# A nanobody against a DUF2000 family protein

A glycine, with no side chain to cover its backbone, sits between two arginines on a helix of a DUF2000 family protein from Alphaproteobacteria. This protein is the target, and the binder is a 116-residue nanobody. All structures and binding outcomes described here come from computation, and none from measurement.

Target sequence: MFETKIAIIVRDDLATWQKLNVTAFLMSGVTGANPDLIGKPYEDCDGNTYLPMSVQPVIVLSGAANVLPNIRNRARGRGVDTVAYIEEMFATGHDDANRAVFAEHGPDEANTVGIALRADKKIVDKITKGAKMHG

Starting nanobody: EVKLVESGGGLVQPGGSLRLSCAASGSISRFIEIGWYRQTPGKQRDLVADIYSNGIINYGDSVKGRFTISRDNTKNTVYLQMNSLKPEDTAVYYCYGETRELKEYWGQGTQVTVSS

The predicted pose of the binder on its target:
């Protein structure tokens, strides 16, 4: 039986804080599109409850500047929805500005610094070829 | 049940052009992805160019701007126009197709040699 896989790919030349921020934003998109990913609340040994998280692993990868556009194009070719983060979004301060800069570019022009997807494991592996486990 | 047959390979000088053809024995509309990979001795096969069933085209970084992939669904043929050829383009070029059922088909390959 095939299983799904969540992959988040970040540009390897980003600063550490950027990689962390991009990863967090991208995961919010994956979860928003796939609410079944969120499990039951956590409970500690004293019975205190904590908010739930993803029920499946999140694989974080890194890639060079040319790898992310290839991933985006493969996902588009296979009809797999993605969450995307472009470099200009670091310079914006709010949602409307993010949408404005995002809308200025087509897929071949955008400077994609992060991309995330959830799909069948074999499909994700084909799409993410060329990315490496984040060290 | 489906065969992919490449043609058009050969020897060419740097800066020259070649056009590869890949004829399918069946309908190429069955493929979610169809295109070209290449391999040099001792290395893995690398994507050169492909076309997805929704019309999206991918190019490998080293060939973008120089190579053009196209298809003719009525002839069940995929073409690779290779311009501005360089010695590093020397390789065996394979036609590749993947069906919506994830079944893969490879051609036997055609040699392209770029040398003076």
């Amino acid at each position: 039986m095939f299983e799904t896989k969540i992959a988040i790919i970040v540009r390897d030349d980003l600063a550490t804080w950027q990689k962390l921020n991009v990863t967090a934003f991208l995961m919010s998109g994956v979860t928003g599109a796939n609410p079944d990913l969120i499990g039951k609340p956590y409970e500690d040994c004293d019975g205190n409850t904590y908010l739930p998280m993803s029920v499946q692993p999140v694989i974080v990868l890194s890639g060079a500047a040319n790898v992310l556009p290839n991933i985006r194009n493969r996902a588009r070719g296979r009809g797999v929805d993605t969450v995307a983060y472009i470099e200009e979004m670091f310079a914006t301060g709010h949602d409307d500005a993010n949408r404005a800069v995002f809308a200025e570019h087509g897929p071949d022009e955008a400077n994609t610094v992060g991309i995330a997807l959830r799909a069948d494991k074999k499909i994700v592996d084909k799409i993410t070829k060329g990315a490496k486990m984040h060290g | 049940e489906v065969k992919l047959v490449e043609s058009g390979g050969g020897l060419v000088q740097p800066g020259g052009s070649l056009r590869l053809s890949c004829a399918a024995s069946g309908s190429i509309s069955r493929f979610i992805e169809i295109g070209w990979y290449r391999q040099t001795p001792g290395k893995q096969r690398d994507l050169v160019a492909d076309i997805y069933s929704n019309g999206i085209i991918n190019y490998g970084d080293s060939v973008k701007g120089r190579f053009t992939i196209s298809r003719d669904n009525t002839k069940n043929t995929v073409y690779l126009q290779m311009n501005s050829l360089k010695p590093e383009d020397t390789a065996v070029y394979y036609c590749y197709g993947e069906t919506r059922e994830l079944k893969e088909y490879w051609g036997q390959g055609t040699q392209v040699t770029v040398s003076s």

Numbering runs sequentially along each chain and follows no antibody scheme. The glycine is target G77, between R76 and R78. The nanobody's CDR2 lies along this helix, CDR1 reaches R78, and CDR3 extends to a second helix bearing K122, I123 and K126. Each variant is compared with the current lead, initially the starting design.

## Y52F

Binder Y52, in CDR2, rests against target G77 and R78, and Y52F removes its hydroxyl. The predicted effect on binding is favorable, and the variant becomes the current lead. F52 keeps these contacts and also touches R74. A plain ring may suit the exposed glycine and the hydrocarbon stems of the arginines, with no hydroxyl to strip of water.

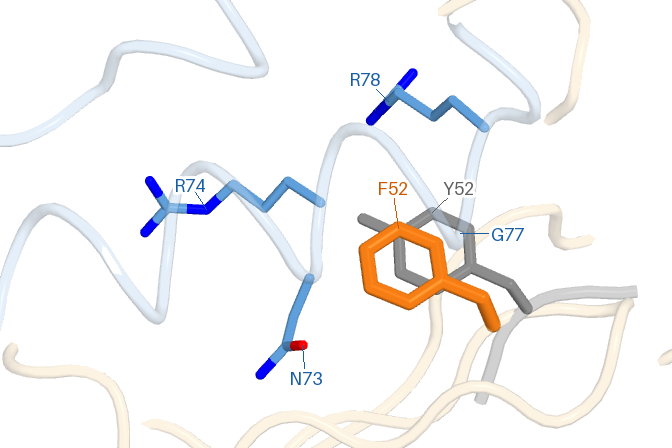
Y52F beside target R74, G77 and R78, with the old side chain gray, the new one orange and target residues blue. These views use one predicted model apiece and draw its polar contacts as dashes; the description keeps to bonds found in a majority of the models.

## I56E

I56E puts a carboxylate in CDR2 where isoleucine lies against target N73, R76 and G77. The variant is predicted to bind far less strongly and is dropped. It cannot be placed reliably on the target, so its contacts are unknown. Despite the nearby arginine, this spot may need nonpolar cover more than an opposite charge.

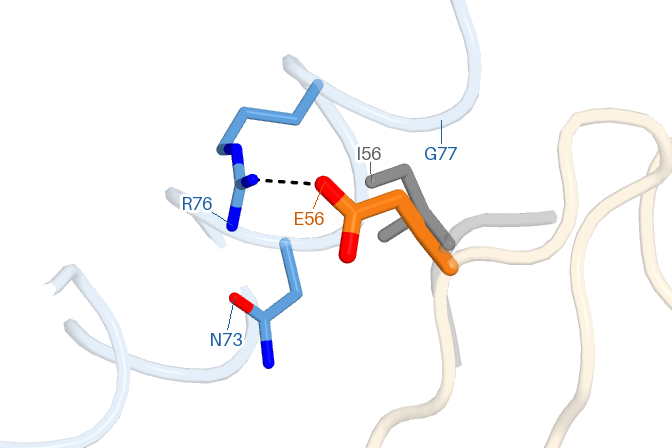
I56E with target N73, R76 and G77.

## N58W and L102Y

Binder N58, in CDR2, touches target N70 and hydrogen-bonds to N73, while L102, in CDR3, leans on target K122. Both become large aromatics. Together the edits are strongly affinity-reducing in the model, and neither is kept. No dependable binding geometry emerges. Crowding is plausible, but it cannot be assigned to either ring.

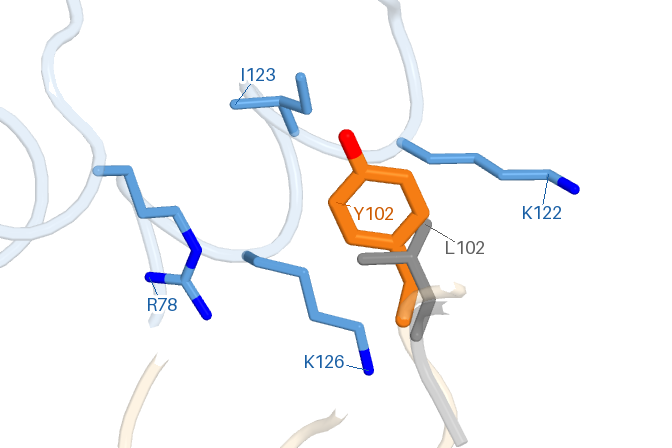
L102Y with target K122, I123 and K126.

## I32V and F52Y

I32V shortens a CDR1 residue that contacts target R78, and F52Y returns the hydroxyl to the ring over R74, G77 and R78. The pair seems to hurt predicted binding, so the current lead stands. V32 only grazes R78, while Y52 has the same neighbors as F52, so reaching R74 is not unique to phenylalanine. The earlier preference for F52 could account for the decline, leaving the share of I32V uncertain.

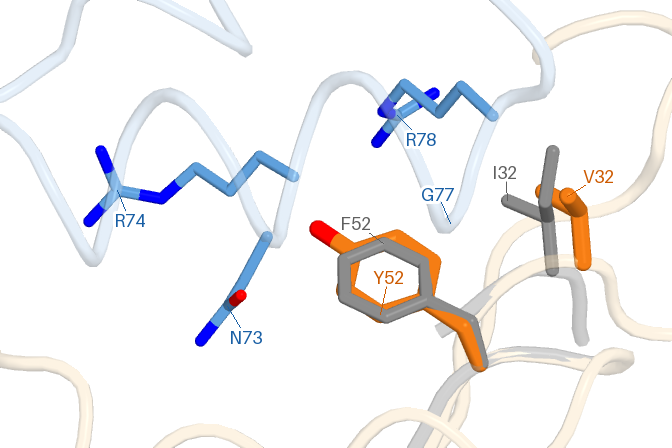
I32V and F52Y with target R74, G77 and R78.

## N58Y

N58Y replaces the binder amide that touches target N70 and hydrogen-bonds to N73. Its computed effect on binding is unfavorable, and N58 stays. Y58 still lies against N73 but gives up the hydrogen bond and the N70 contact, and framework D61 parts from target N66. A small amide probably pairs with these asparagines better than a ring can.

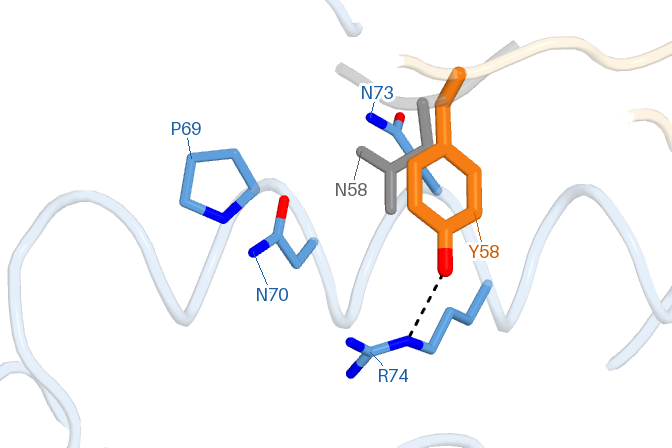
N58Y with target N70 and N73.

## I56H

I56H brings a polar ring to the place where binder I56 covers target N73, R76 and G77. The model expects weaker binding, and the edit is set aside. The position of this variant on the target is uncertain. As with glutamate, the likely difficulty is a polar group on a patch suited to an aliphatic side chain.

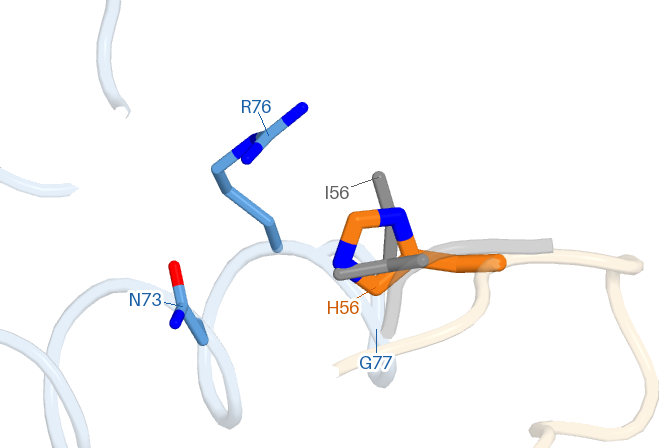
I56H with target N73, R76 and G77.

## E98D

Binder E98, in CDR3, forms salt bridges with target R78 and K126, and E98D shortens it by one methylene. In the modelled complex the edit is affinity-enhancing, and it joins F52 in the current lead. D98 keeps the salt bridges, and binder N58 gains a hydrogen bond to target N70. The local contacts do not explain the gain, though a shorter acid may lose less freedom on binding.

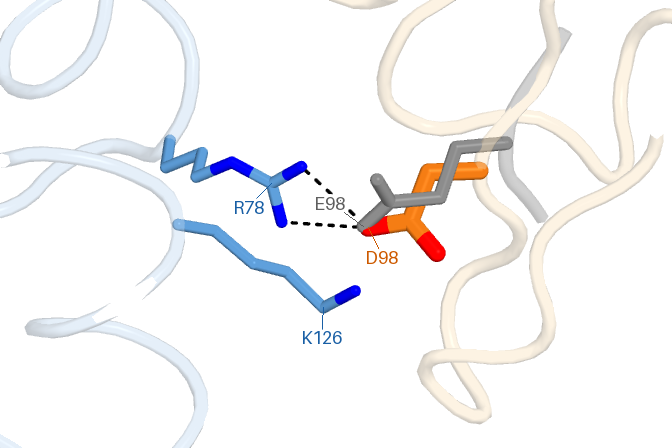
E98D with target R78 and K126.

## N54D

Binder N54, in CDR2, touches target G77 and hydrogen-bonds to the backbone of R76. N54D turns its amide into an acid. The change seems to hurt predicted binding badly and is discarded. No trustworthy complex is obtained. Asparagine can donate a hydrogen bond to a backbone carbonyl, whereas aspartate cannot and would probably be repelled by it.

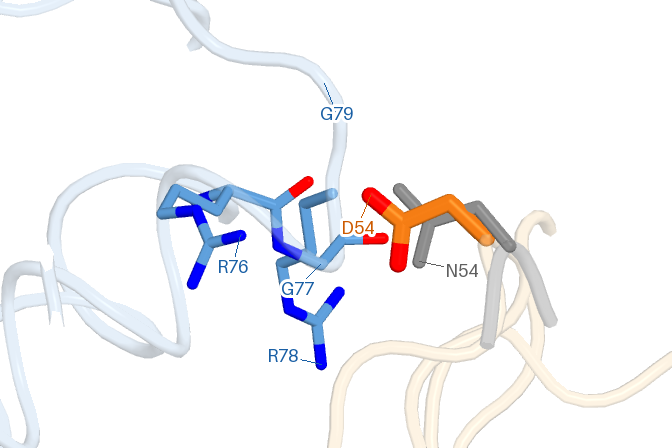
N54D, laid onto the earlier design's pose, with target R76, G77 and R78.

## N54G and N58Q

N54G deletes the binder side chain that bonds to the target R76 backbone, and N58Q lengthens the amide that bonds to target N70 and N73. The predicted effect is strongly unfavorable, and both asparagines are retained. G54 makes no lasting contact, and Q58 touches N73 without hydrogen bonding. Either loss could be responsible.

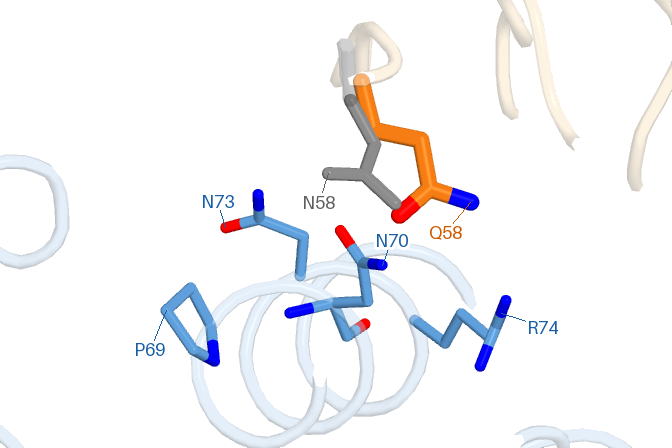
N58Q with target N70 and N73.

## F52N

F52N swaps the binder ring lying over target R74, G77 and R78 for a small amide. The variant probably binds far less strongly, according to the model, and F52 remains. N52 still touches G77 and hydrogen-bonds to the N73 backbone, and binder D50 gains a salt bridge to R74. However, binder N54 and I56 leave G77, and N58 loses its bond to N70. The ring appears to seat the whole loop in a way that new polar contacts cannot replace.

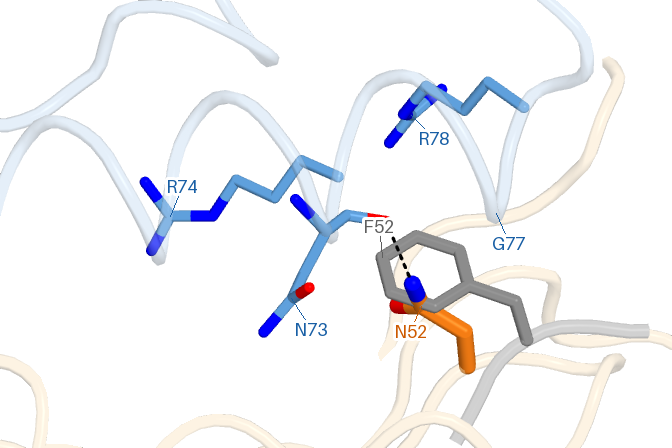
F52N with target N73, R74, G77 and R78.

## N54Q

N54Q adds a methylene to the binder amide that touches target G77 and bonds to the R76 backbone. For the complex, it is computed to be strongly affinity-reducing, and it is not adopted. Q54 hydrogen-bonds to the backbone of R76 and G77, while binder N58 loses its bond to N70. These contacts hardly explain so large a decline, although the extra length may strain the loop.

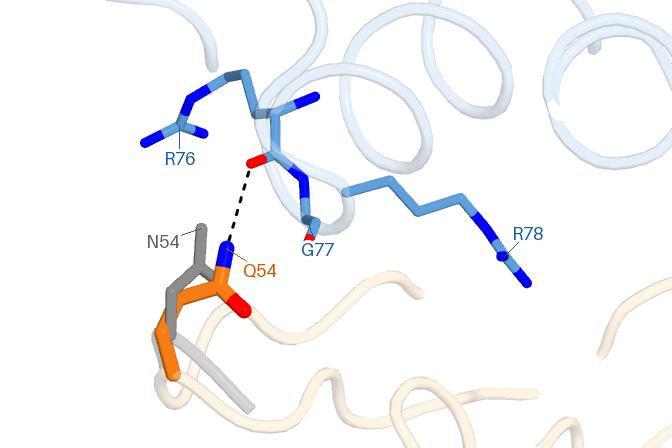
N54Q with target R76 and G77.

## I57G and L102Y

Binder I57, in CDR2, has no consistent target contact, whereas L102 now lies against target K122, I123 and K126. They become glycine and tyrosine. The pair seems to hurt greatly in the prediction, and the current lead is unchanged. G57 just brushes N73, and Y102 keeps only I123. A poorly fitting ring, a loosened CDR2 or both could be the cause.

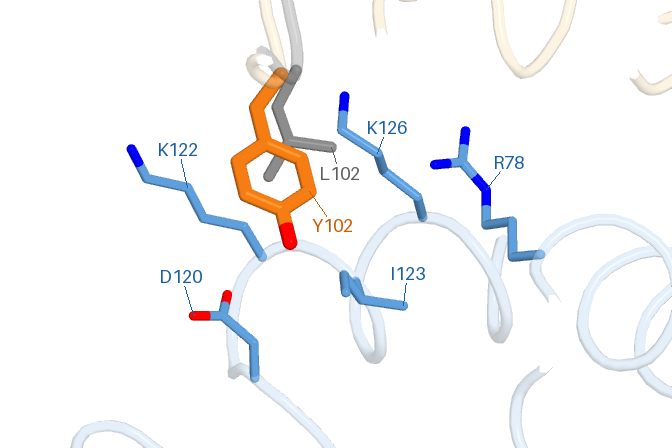
L102Y with target K122, I123 and K126.

## E33A and L102F

E33A removes the CDR1 acid that pairs with target R78, and L102F puts a ring where leucine meets K122, I123 and K126. The computed effect on binding is strongly unfavorable, and neither edit goes forward. A33 scarcely reaches R78, F102 loses K126, and binder N58 no longer bonds to N70. The missing salt bridge is a natural suspect, but the edits are not separated.

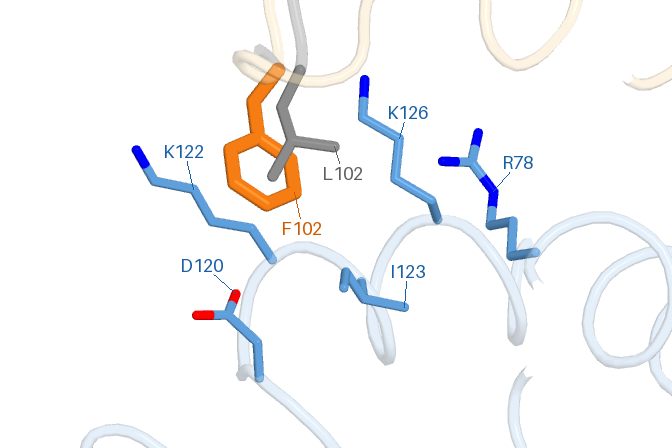
L102F with target K122, I123 and K126.

## E33K

E33K reverses the charge of the binder residue paired with target R78. The variant is expected to bind much less strongly, and E33 is kept. The model finds no convincing placement for it. Lysine presumably turns an attraction into a repulsion, which supports the need for an acid here.

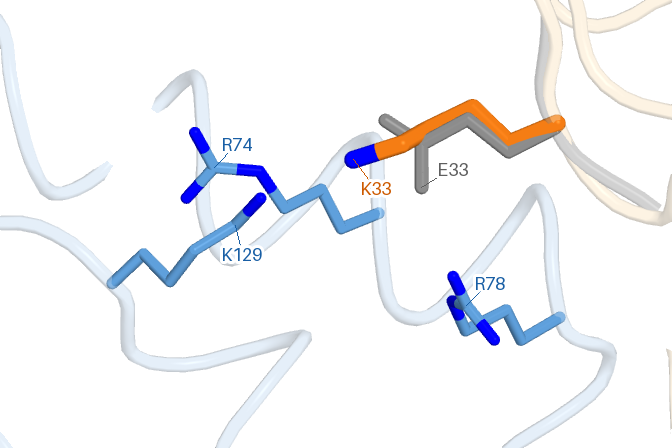
E33K, laid onto the earlier design's pose, with target R74, R78 and K129.

## F52M

F52M exchanges the binder ring on target R74, G77 and R78 for a flexible nonpolar chain. The edit is affinity-reducing in the prediction and is left behind. M52 keeps R74 and G77 but loses R78. Binder E33 and D50 gain salt bridges to R74, yet N54 loses its hold on R76 and G77, and I56 leaves G77. Hydrophobicity alone seems insufficient without the flat shape of a ring.

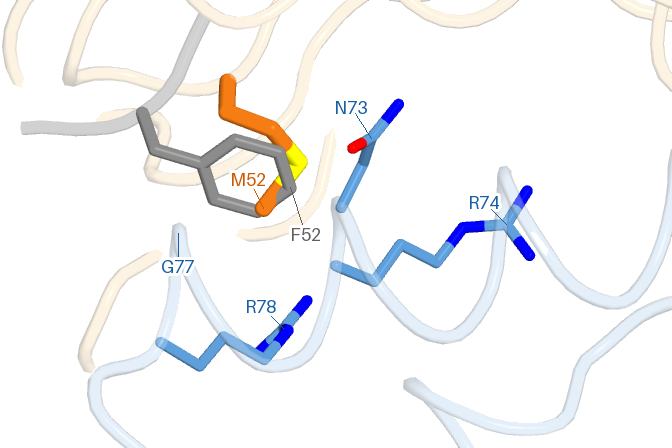
F52M with target R74, G77 and R78.

## I56V and I57L

I56V trims the binder side chain resting on target R76 and G77, and I57L reshapes a neighbor that has no regular target contact. The pair seems to help predicted binding, and both edits enter the current lead. V56 keeps R76 and G77, L57 makes only glancing contact with N73, and binder N58 loses its bond to N70, which therefore appears dispensable. The contacts do not explain the gain, and neither edit can be credited alone.

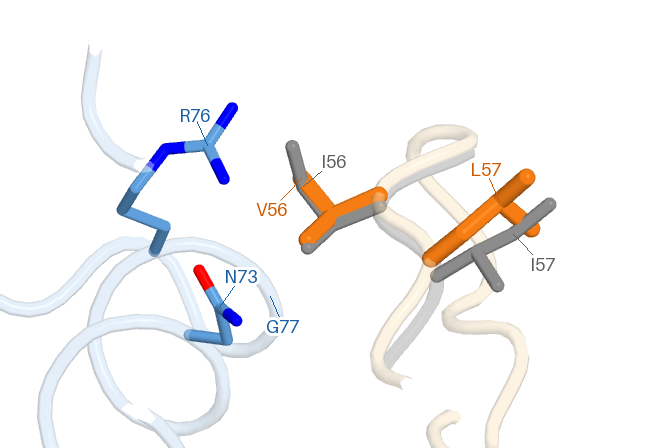
I56V and I57L with target N73, R76 and G77.

## N54S

Binder N54 now touches target G77 and hydrogen-bonds to the backbone of R76 and G77. N54S substitutes a short hydroxyl side chain. Its predicted effect on binding is unfavorable, so N54 stays. S54 keeps the bond to G77 but loses the packing there and the bond to R76. Serine is probably too short, as glutamine may be too long.

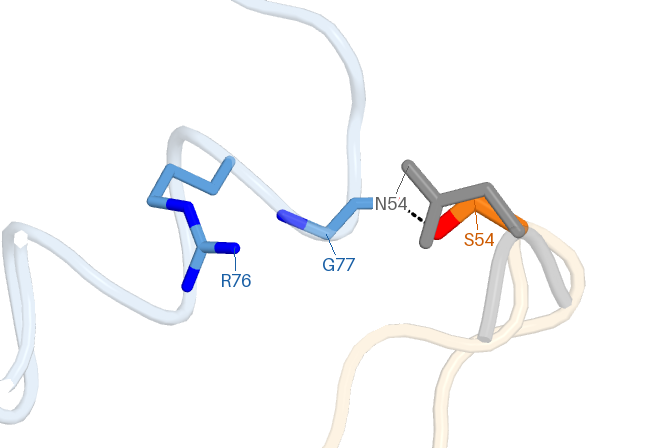
N54S with target R76 and G77.

## L102E

L102E places an acid where binder leucine lies against target K122, I123 and K126. By the model's estimate the variant probably binds less strongly, and L102 is retained. E102 touches I123 and makes a backbone hydrogen bond with K126, but it sits near target D120, and binder E104 loses its salt bridge to K126. Repulsion and lost packing likely outweigh any attraction to the lysines.

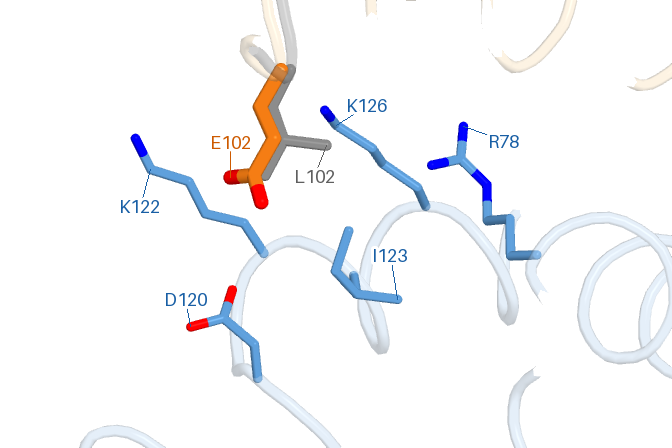
L102E with target D120, K122, I123 and K126.

## What the target asks of a binder

The best design overall carries Y52F, I56V, I57L and E98D. It is predicted to bind far better than the starting nanobody, and its interface is modelled with confidence.

Final nanobody: EVKLVESGGGLVQPGGSLRLSCAASGSISRFIEIGWYRQTPGKQRDLVADIFSNGVLNYGDSVKGRFTISRDNTKNTVYLQMNSLKPEDTAVYYCYGDTRELKEYWGQGTQVTVSS

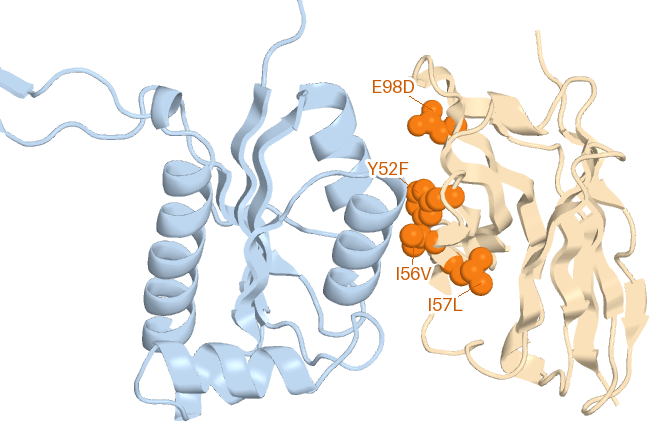
The final complex, with the target pale blue, the binder pale orange and the side chains that differ from the start as orange spheres.

The predictions favor nonpolar cover around target G77: phenylalanine at binder position 52 and a branched aliphatic residue at 56, with valine there accompanied by L57. They favor asparagine at 54, for the backbone of target R76 and G77, and at 58, for target N73.

Acids are favored where they pair directly with target R78 and K126. Binder E33 meets R78, D98 bridges R78 and K126, and E104, never edited, meets K126. Leucine at 102 suits the surface formed by target K122, I123 and K126. Binder I32 adds packing on R78, and the unedited framework residues Y37, L47 and D61 contact target K129, N70 and N66, respectively.

The predictions argue against a positive charge at 33, loss of the ring at 52, a change of length at 54, polar residues at 56 and a ring at 58. Aromatics at 102 also fare poorly, though only ever alongside other edits. Although the site is rich in arginine and lysine, acids at 54, 56 and 102 all weaken predicted binding, so negative charge is best kept to positions with a well-placed partner.